# Refining a nanobody against a DUF2750 protein

The starting design is a nanobody set against a largely helical face of a DUF2750 domain-containing protein from Thalassospira. All structures and binding outcomes here are computer predictions, not measurements.

Target sequence: MSDVASEHPNDNRYREFLQEVGKWEGLWGLFHHGWLLHTHEGQTFCPLFATRDAAQRWGASIRTNHVAGAITLVDVIEHLIPDWQSQNIMAGICPTPALGPVLIRPDKLSAYLLGALKAAMTVQFGRKS

Starting nanobody: QVQLVESGGGSVQAGGSLRLSCAASGNTDSIDAIGWFRQGPGKEREGVASIFRRLDLPYYTDSVKGRFTISQDNAKNTIYLQMNSLKPEDTAMYFCAGREKPLNLLSGKKEFEYWGRGTQVTVSS

Modelled complex:
């Protein structure tokens, strides 16, 4: 797949996203009686963000009434990802007003989030008591 | 609030097996991960294994992978550590510890806050 808009900058955004969400074991979406789904150029995705401010800025740029909402990585893996898989919805990582999201399949995102949880535990095992 | 009680420690020859239990009581629904830590003579306390309770997802430190298995029985609020192929280096006081869910994602702490009193494991050659 030749999505040149997501080659190098998307690798950095996705890596940074995983590092940040792993630190507190949670992430942000846009919520109003359900998590926002956005369709752009025929592709439907759920936007996900590492910070509340990033979610708010992008939400404002598309003029949504959804508000930034936090959700744990455990809840994303257990509850959201299976629904996205069954409905052919992609995860859209860290869109900004200037850049589209890094699109990731739900099963691939699940594997990476599980890895982030394990990495967070490695840090906690190394902490002094 | 949350109490953790270890059992199953003892003395065993190298190559033997022991099964540790950690019985949890109190407000255990607030605990998202339970782990085992150990402290050997003259050493700092180190993590051994943990489990994310909702995902039933285990994590192991490298020195015990393939030899130790962590599991849970949620009906009994008990976490187990099966220790096989024990080595003298595994000799330590073993502690069960619990990590509470954050009350608020922005203010939550990801630390093991509840600790048992420990159970001794001694592996002789």

Residues are numbered sequentially along each chain, without an antibody numbering scheme. The nanobody's CDR2 loop covers a hydrophobic surface that includes target Leu114, Leu117, Met121 and Phe125, while its Arg54 forms salt bridges with target Asp75 and Glu78. CDR3 reaches target Trp24, Glu25 and Met121. Every substitution is made in the nanobody, starting from the best design so far, called the parent sequence.

## Variant 1

Leu55Ile alters a residue resting on target Val74 and Ile77, and Ser107Gln one with no steady partner. Predicted binding is stronger, and both substitutions are kept. Ile55 has the same partners and Gln107 remains free, but binder Leu57 gains target Leu117 and binder Phe112 gains target Gln124. The differently branched isoleucine may improve the local fit.

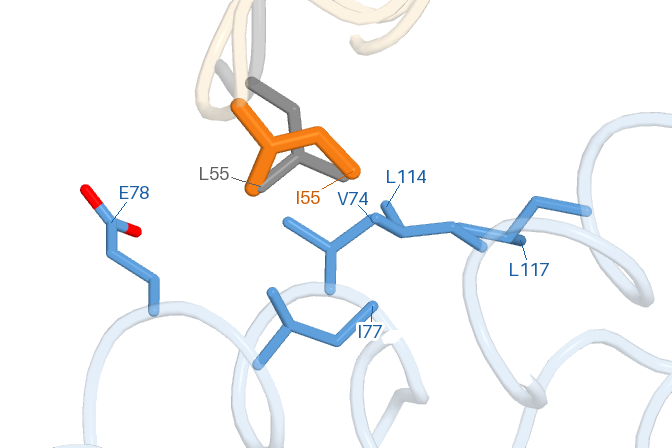
Leu55Ile, with the old side chain gray, the new one orange, and target residues including Val74 and Ile77 blue. Here and below, any dashes link polar atoms that lie close in one sampled model; the text goes by what most predictions agree on, which may be fewer bonds.

## Variant 2

Phe52Val and Phe112Y­r-position chemistry are tested together as Phe52Val and Phe112Tyr. Both original rings touch target Met121; the first also meets target Leu117, the second Gln124 and Phe125. Predicted binding is far weaker. Val52 only grazes target Val74, and Tyr112 loses Met121. Uncovering this hydrophobic methionine is a likely cost.

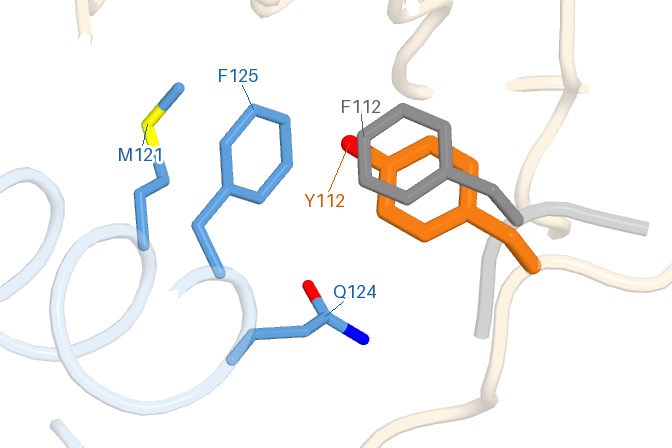
Phe112Tyr beside target Met121, Gln124 and Phe125.

## Variant 3

Tyr59Gln replaces a ring that lies along target Lys118, Met121, Thr122 and Phe125 and hydrogen-bonds to Thr122. Arg99His replaces a residue salt-bridged to target Glu25 and hydrogen-bonded to Gln124. By the model, this variant is far less likely to bind. It cannot be placed reliably, so contacts cannot reveal which substitution is responsible.

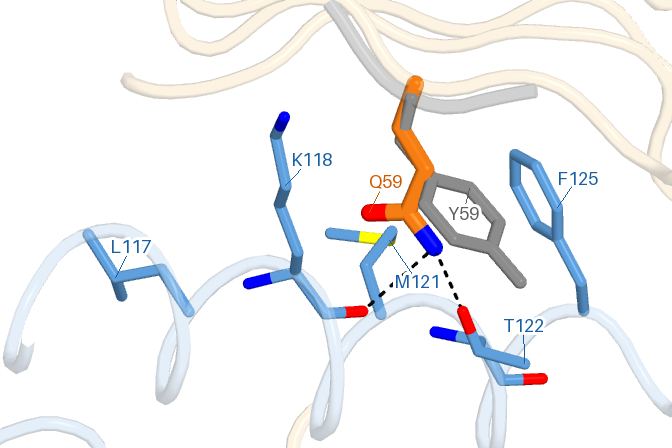
Tyr59Gln with target Lys118, Met121, Thr122 and Phe125.

## Variant 4

Ser50Leu enlarges a residue touching target Met121 and Phe125, while Tyr59Phe removes the hydroxyl bonded to target Thr122. The pair weakens predicted binding. Both residues keep their neighbours, but the hydrogen bond disappears. Crowding at position 50 or the less polar ring could contribute.

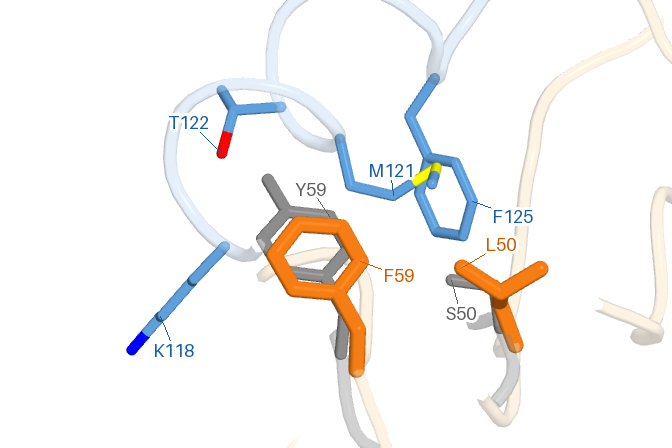
Tyr59Phe and Ser50Leu beside target Met121, Thr122 and Phe125.

## Variant 5

Ser50Trp, Ile55Gln and Leu57Trp change residues that respectively touch target Met121 and Phe125; Val74 and Ile77; and Leu114, Leu117 and Lys118. The model finds binding much less likely and gives no dependable arrangement. Two bulky rings and a polar amide may fit poorly on this mostly hydrophobic surface.

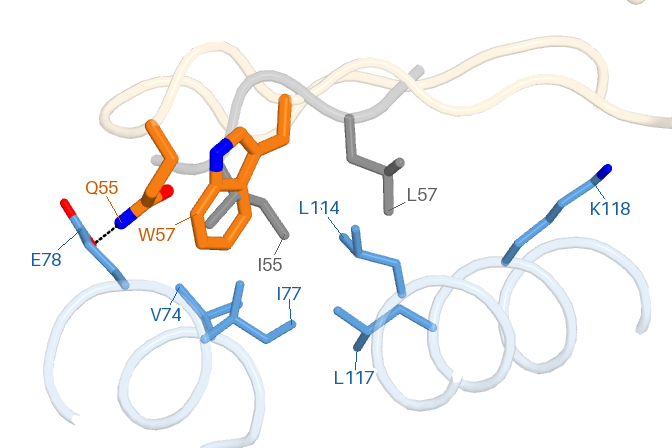
Leu57Trp and Ile55Gln with target Val74, Ile77, Leu114 and Leu117.

## Variant 6

Pro58Ile replaces a residue that just brushes target Lys118, and Tyr59Phe again removes the hydroxyl facing target Thr122. Predicted binding is weaker. Ile58 remains peripheral, while Phe59 loses both the hydrogen bond and contact with Lys118. Tyr59Phe is the common factor with variant 4, although neither isolates it.

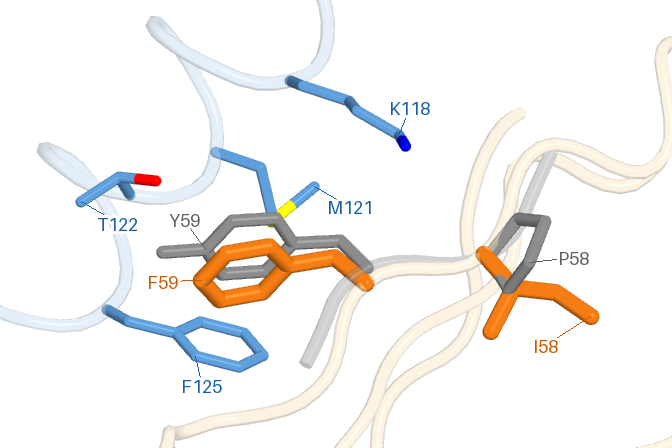
Tyr59Phe and Pro58Ile near target Lys118 and Thr122.

## Variant 7

Leu57Phe changes the residue against target Leu114, Leu117 and Lys118; Lys109Pro changes one without a lasting contact. This variant is more likely to bind, by the model, and becomes the parent sequence. Phe57 touches only Leu114, whereas Pro109 settles against target Trp24 and Glu25 as neighbouring CDR3 residues give up contacts there. Proline may stiffen the loop while offering a nonpolar surface to the tryptophan, though either substitution could supply the gain.

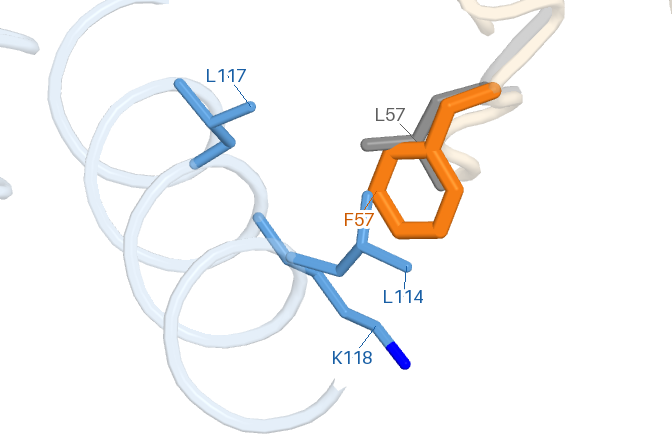
Leu57Phe beside target Leu114, Leu117 and Lys118.

## Variant 8

Leu106Asp and Gly108Pro alter residues that skim target Trp24, with Leu106 also grazing target Trp28. Predicted binding is essentially unchanged, so the parent sequence stays. Pro108 rests more fully on Trp24, while Asp106 remains marginal. The effects may be small or may cancel.

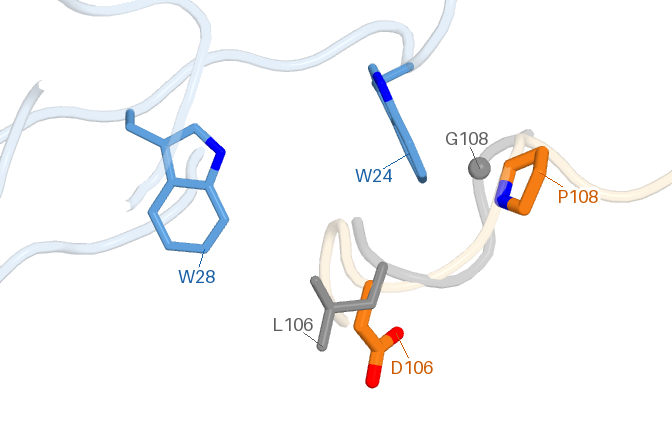
Gly108Pro and Leu106Asp near target Trp24 and Trp28.

## Variant 9

Phe57Tyr adds a hydroxyl to the ring on target Leu114, and Phe112Val shrinks the residue covering target Met121, Gln124 and Phe125. Predicted binding weakens sharply, and the nanobody's placement becomes uncertain. Valine may be too small to cover that patch, though Tyr57 could also contribute.

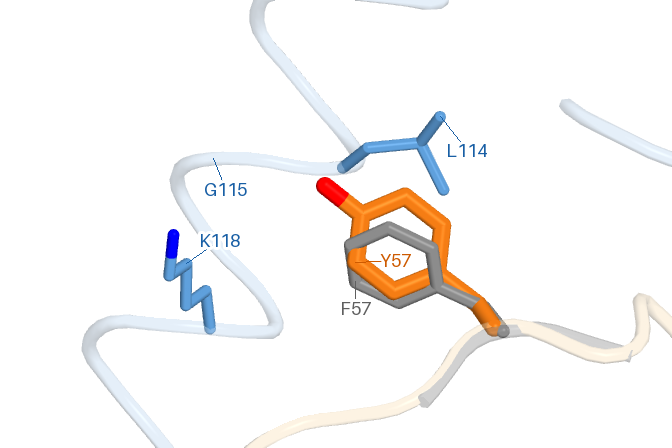
Phe57Tyr, superimposed on the parent's pose, with target Leu114, Gly115 and Lys118.

## Variant 10

Ala33Val, Pro102Ile and Gly108Pro come together. Ala33 has no steady partner, while Pro102 and Gly108 lightly touch target Thr72 and Trp24, respectively. The model predicts stronger binding, and all three enter the parent sequence. Val33 reaches target Met121, Ile102 meets target Glu25 and Thr72, and Pro108 lies on Trp24. Binder Leu105 also gains target Leu27 and Trp28. Together, these nonpolar side chains probably fill loose spaces in the interface.

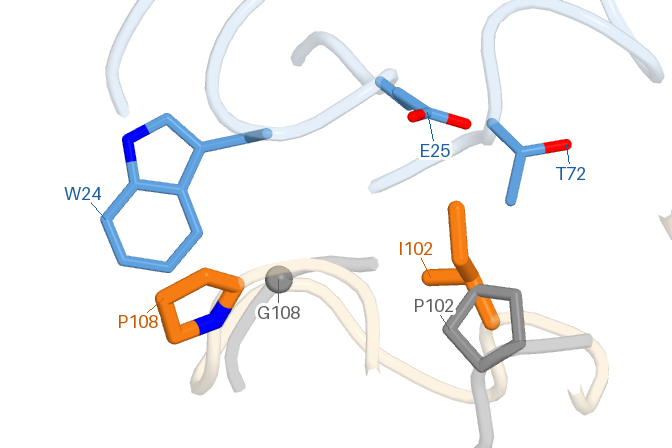
Pro102Ile and Gly108Pro with target Trp24, Glu25 and Thr72.

## Variant 11

Tyr59Phe and Phe112Glu alter two rings that both contact target Met121 and Phe125. Binding becomes far less likely, by the model. The nanobody shifts: Phe59 trades target Thr122 and Phe125 for Leu117, and Glu112 finds no stable partner. A carboxylate is costly to bury and probably suits this hydrophobic patch poorly.

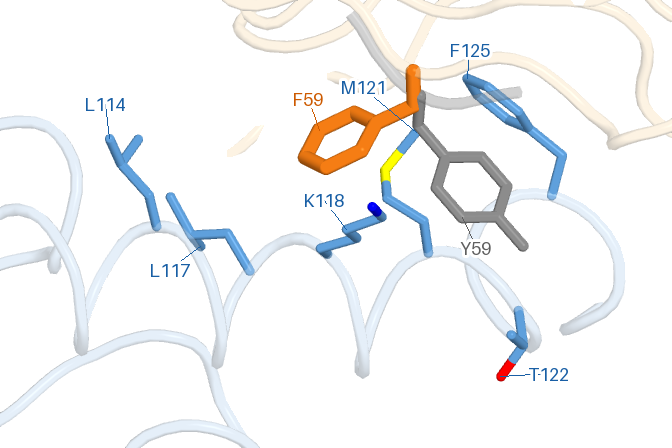
Tyr59Phe among target Leu117, Lys118, Met121, Thr122 and Phe125.

## Variant 12

Arg54Val removes the charge paired with target Asp75 and Glu78, while Tyr59Leu and Phe112Leu replace rings on target Met121 and Phe125. Predicted binding is much weaker. Val54 still touches target Val74 and Glu78 but forms no salt bridges. Leu59 retains only target Lys118 and Met121, and Leu112 scarcely reaches target Gln124. Lost charge pairing and lost aromatic coverage may both matter.

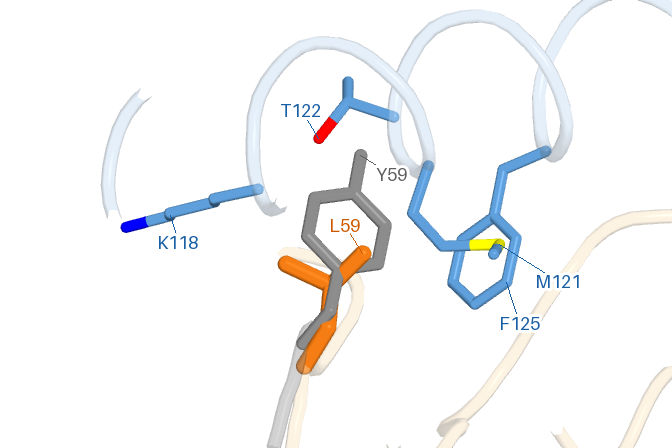
Tyr59Leu beside target Lys118, Met121, Thr122 and Phe125.

## Variant 13

Gln107Ser restores serine at the fringe of target Trp24, and Glu111Pro replaces a residue salt-bridged to target Arg127. The model sees little difference in binding, and neither is retained. Ser107 stays peripheral, and Pro111 leans against Arg127, perhaps compensating for the lost ion pair.

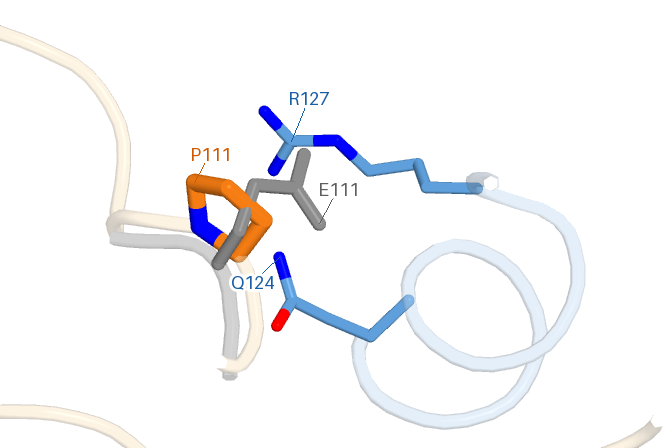
Glu111Pro near target Gln124 and Arg127.

## Variant 14

Phe57His changes the ring on target Leu114, Leu106Val a residue brushing target Trp24, and Lys110Arg one with a backbone hydrogen bond to target Gln124. The result is weaker predicted binding. Those contacts persist, but binder Ile102 loses target Thr72 and binder Phe112 loses target Phe125. The more polar histidine may also be a poorer partner for leucine.

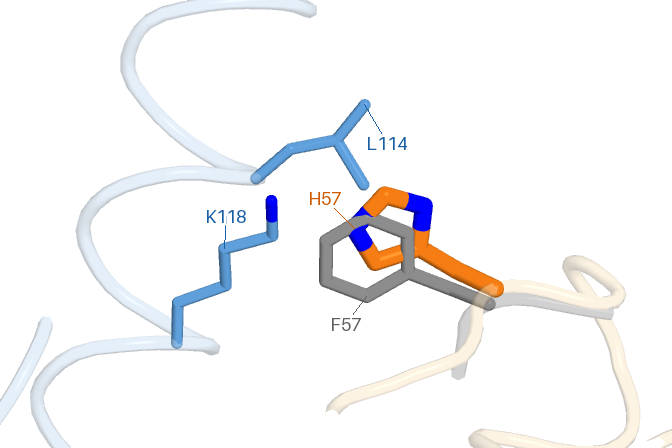
Phe57His beside target Leu114 and Lys118.

## Variant 15

Ser50Phe enlarges the residue against target Phe125, and Phe57Leu restores leucine against target Leu114. By the model, this variant is less likely to bind. Phe50 still touches Phe125, and Leu57 regains target Leu117 and Lys118, while binder Ile55 loses target Glu78 and binder Leu105 loses target Trp28. Bulk at position 50 may disturb the fit, consistent with variants 4 and 5.

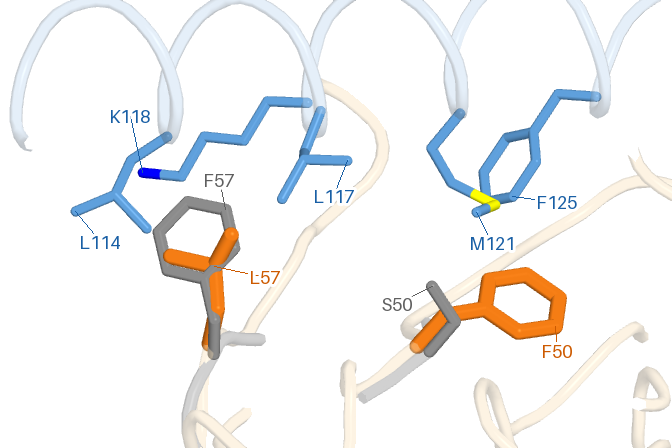
Phe57Leu and Ser50Phe with target Leu114, Leu117, Met121 and Phe125.

## Variant 16

Tyr59Asn shortens the residue spanning target Lys118, Met121, Thr122 and Phe125, and Ile102Val trims the one on target Glu25 and Thr72. Predicted binding is about the same, and the parent sequence stands. Asn59 keeps only Lys118 and Met121, and Val102 disengages. However, binder Gly47 forms a backbone hydrogen bond with target Phe125, which binder Thr61 also touches. These gains may compensate, suggesting that the tyrosine and its hydrogen bond are not indispensable.

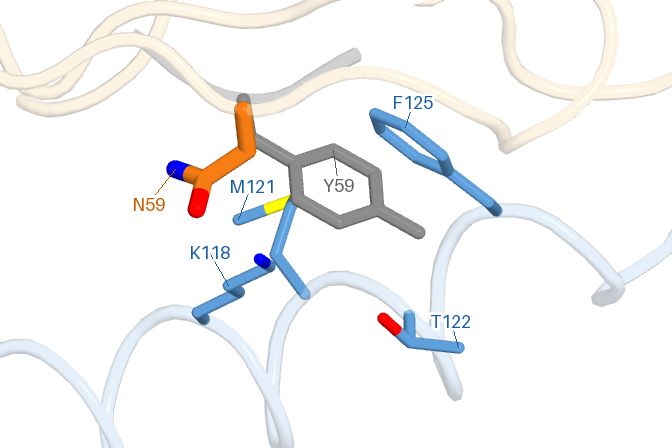
Tyr59Asn beside target Lys118, Met121, Thr122 and Phe125.

## The resulting design

The best design is variant 10, carrying Ala33Val, Leu55Ile, Leu57Phe, Pro102Ile, Ser107Gln, Gly108Pro and Lys109Pro. Its predicted binding is far stronger than that of the starting design, and its interface is modelled with confidence.

Final nanobody: QVQLVESGGGSVQAGGSLRLSCAASGNTDSIDVIGWFRQGPGKEREGVASIFRRIDFPYYTDSVKGRFTISQDNAKNTIYLQMNSLKPEDTAMYFCAGREKILNLLQPPKEFEYWGRGTQVTVSS

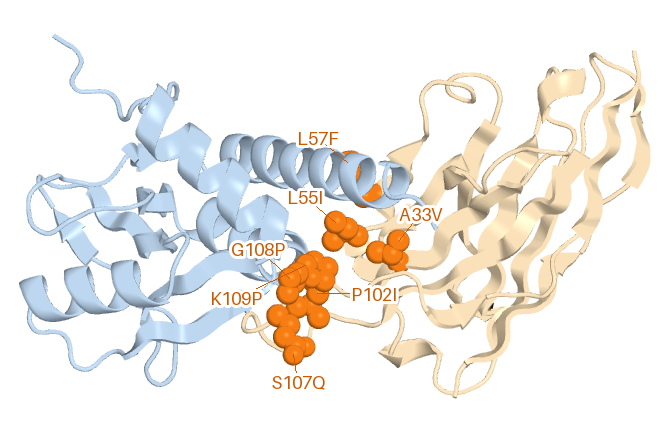
The final complex, with the target pale blue, the nanobody pale orange and the substituted side chains as orange spheres.

## What this target wants from a binder

The predictions favor hydrophobic coverage of target Met121 and Phe125, supplied by binder Val33, Phe37, Phe52, Tyr59 and Phe112. Nearby, they favor branched Ile55 against target Val74 and Ile77, and nonpolar Phe57 against target Leu114. In CDR3, Ile102, Leu105, Pro108 and Pro109 offer nonpolar surfaces to the region around target Trp24, Trp28 and Thr72. The favored design also pairs binder Arg54 with target Asp75 and Glu78, and binder Arg99 with target Glu25.

The predictions argue against replacing binder Phe112, enlarging Ser50 or making positions 55 and 57 more polar. Tyr59 is the safer choice at its position, although asparagine is tolerated in one combination. Because every variant combines substitutions, these preferences for individual positions remain inferences.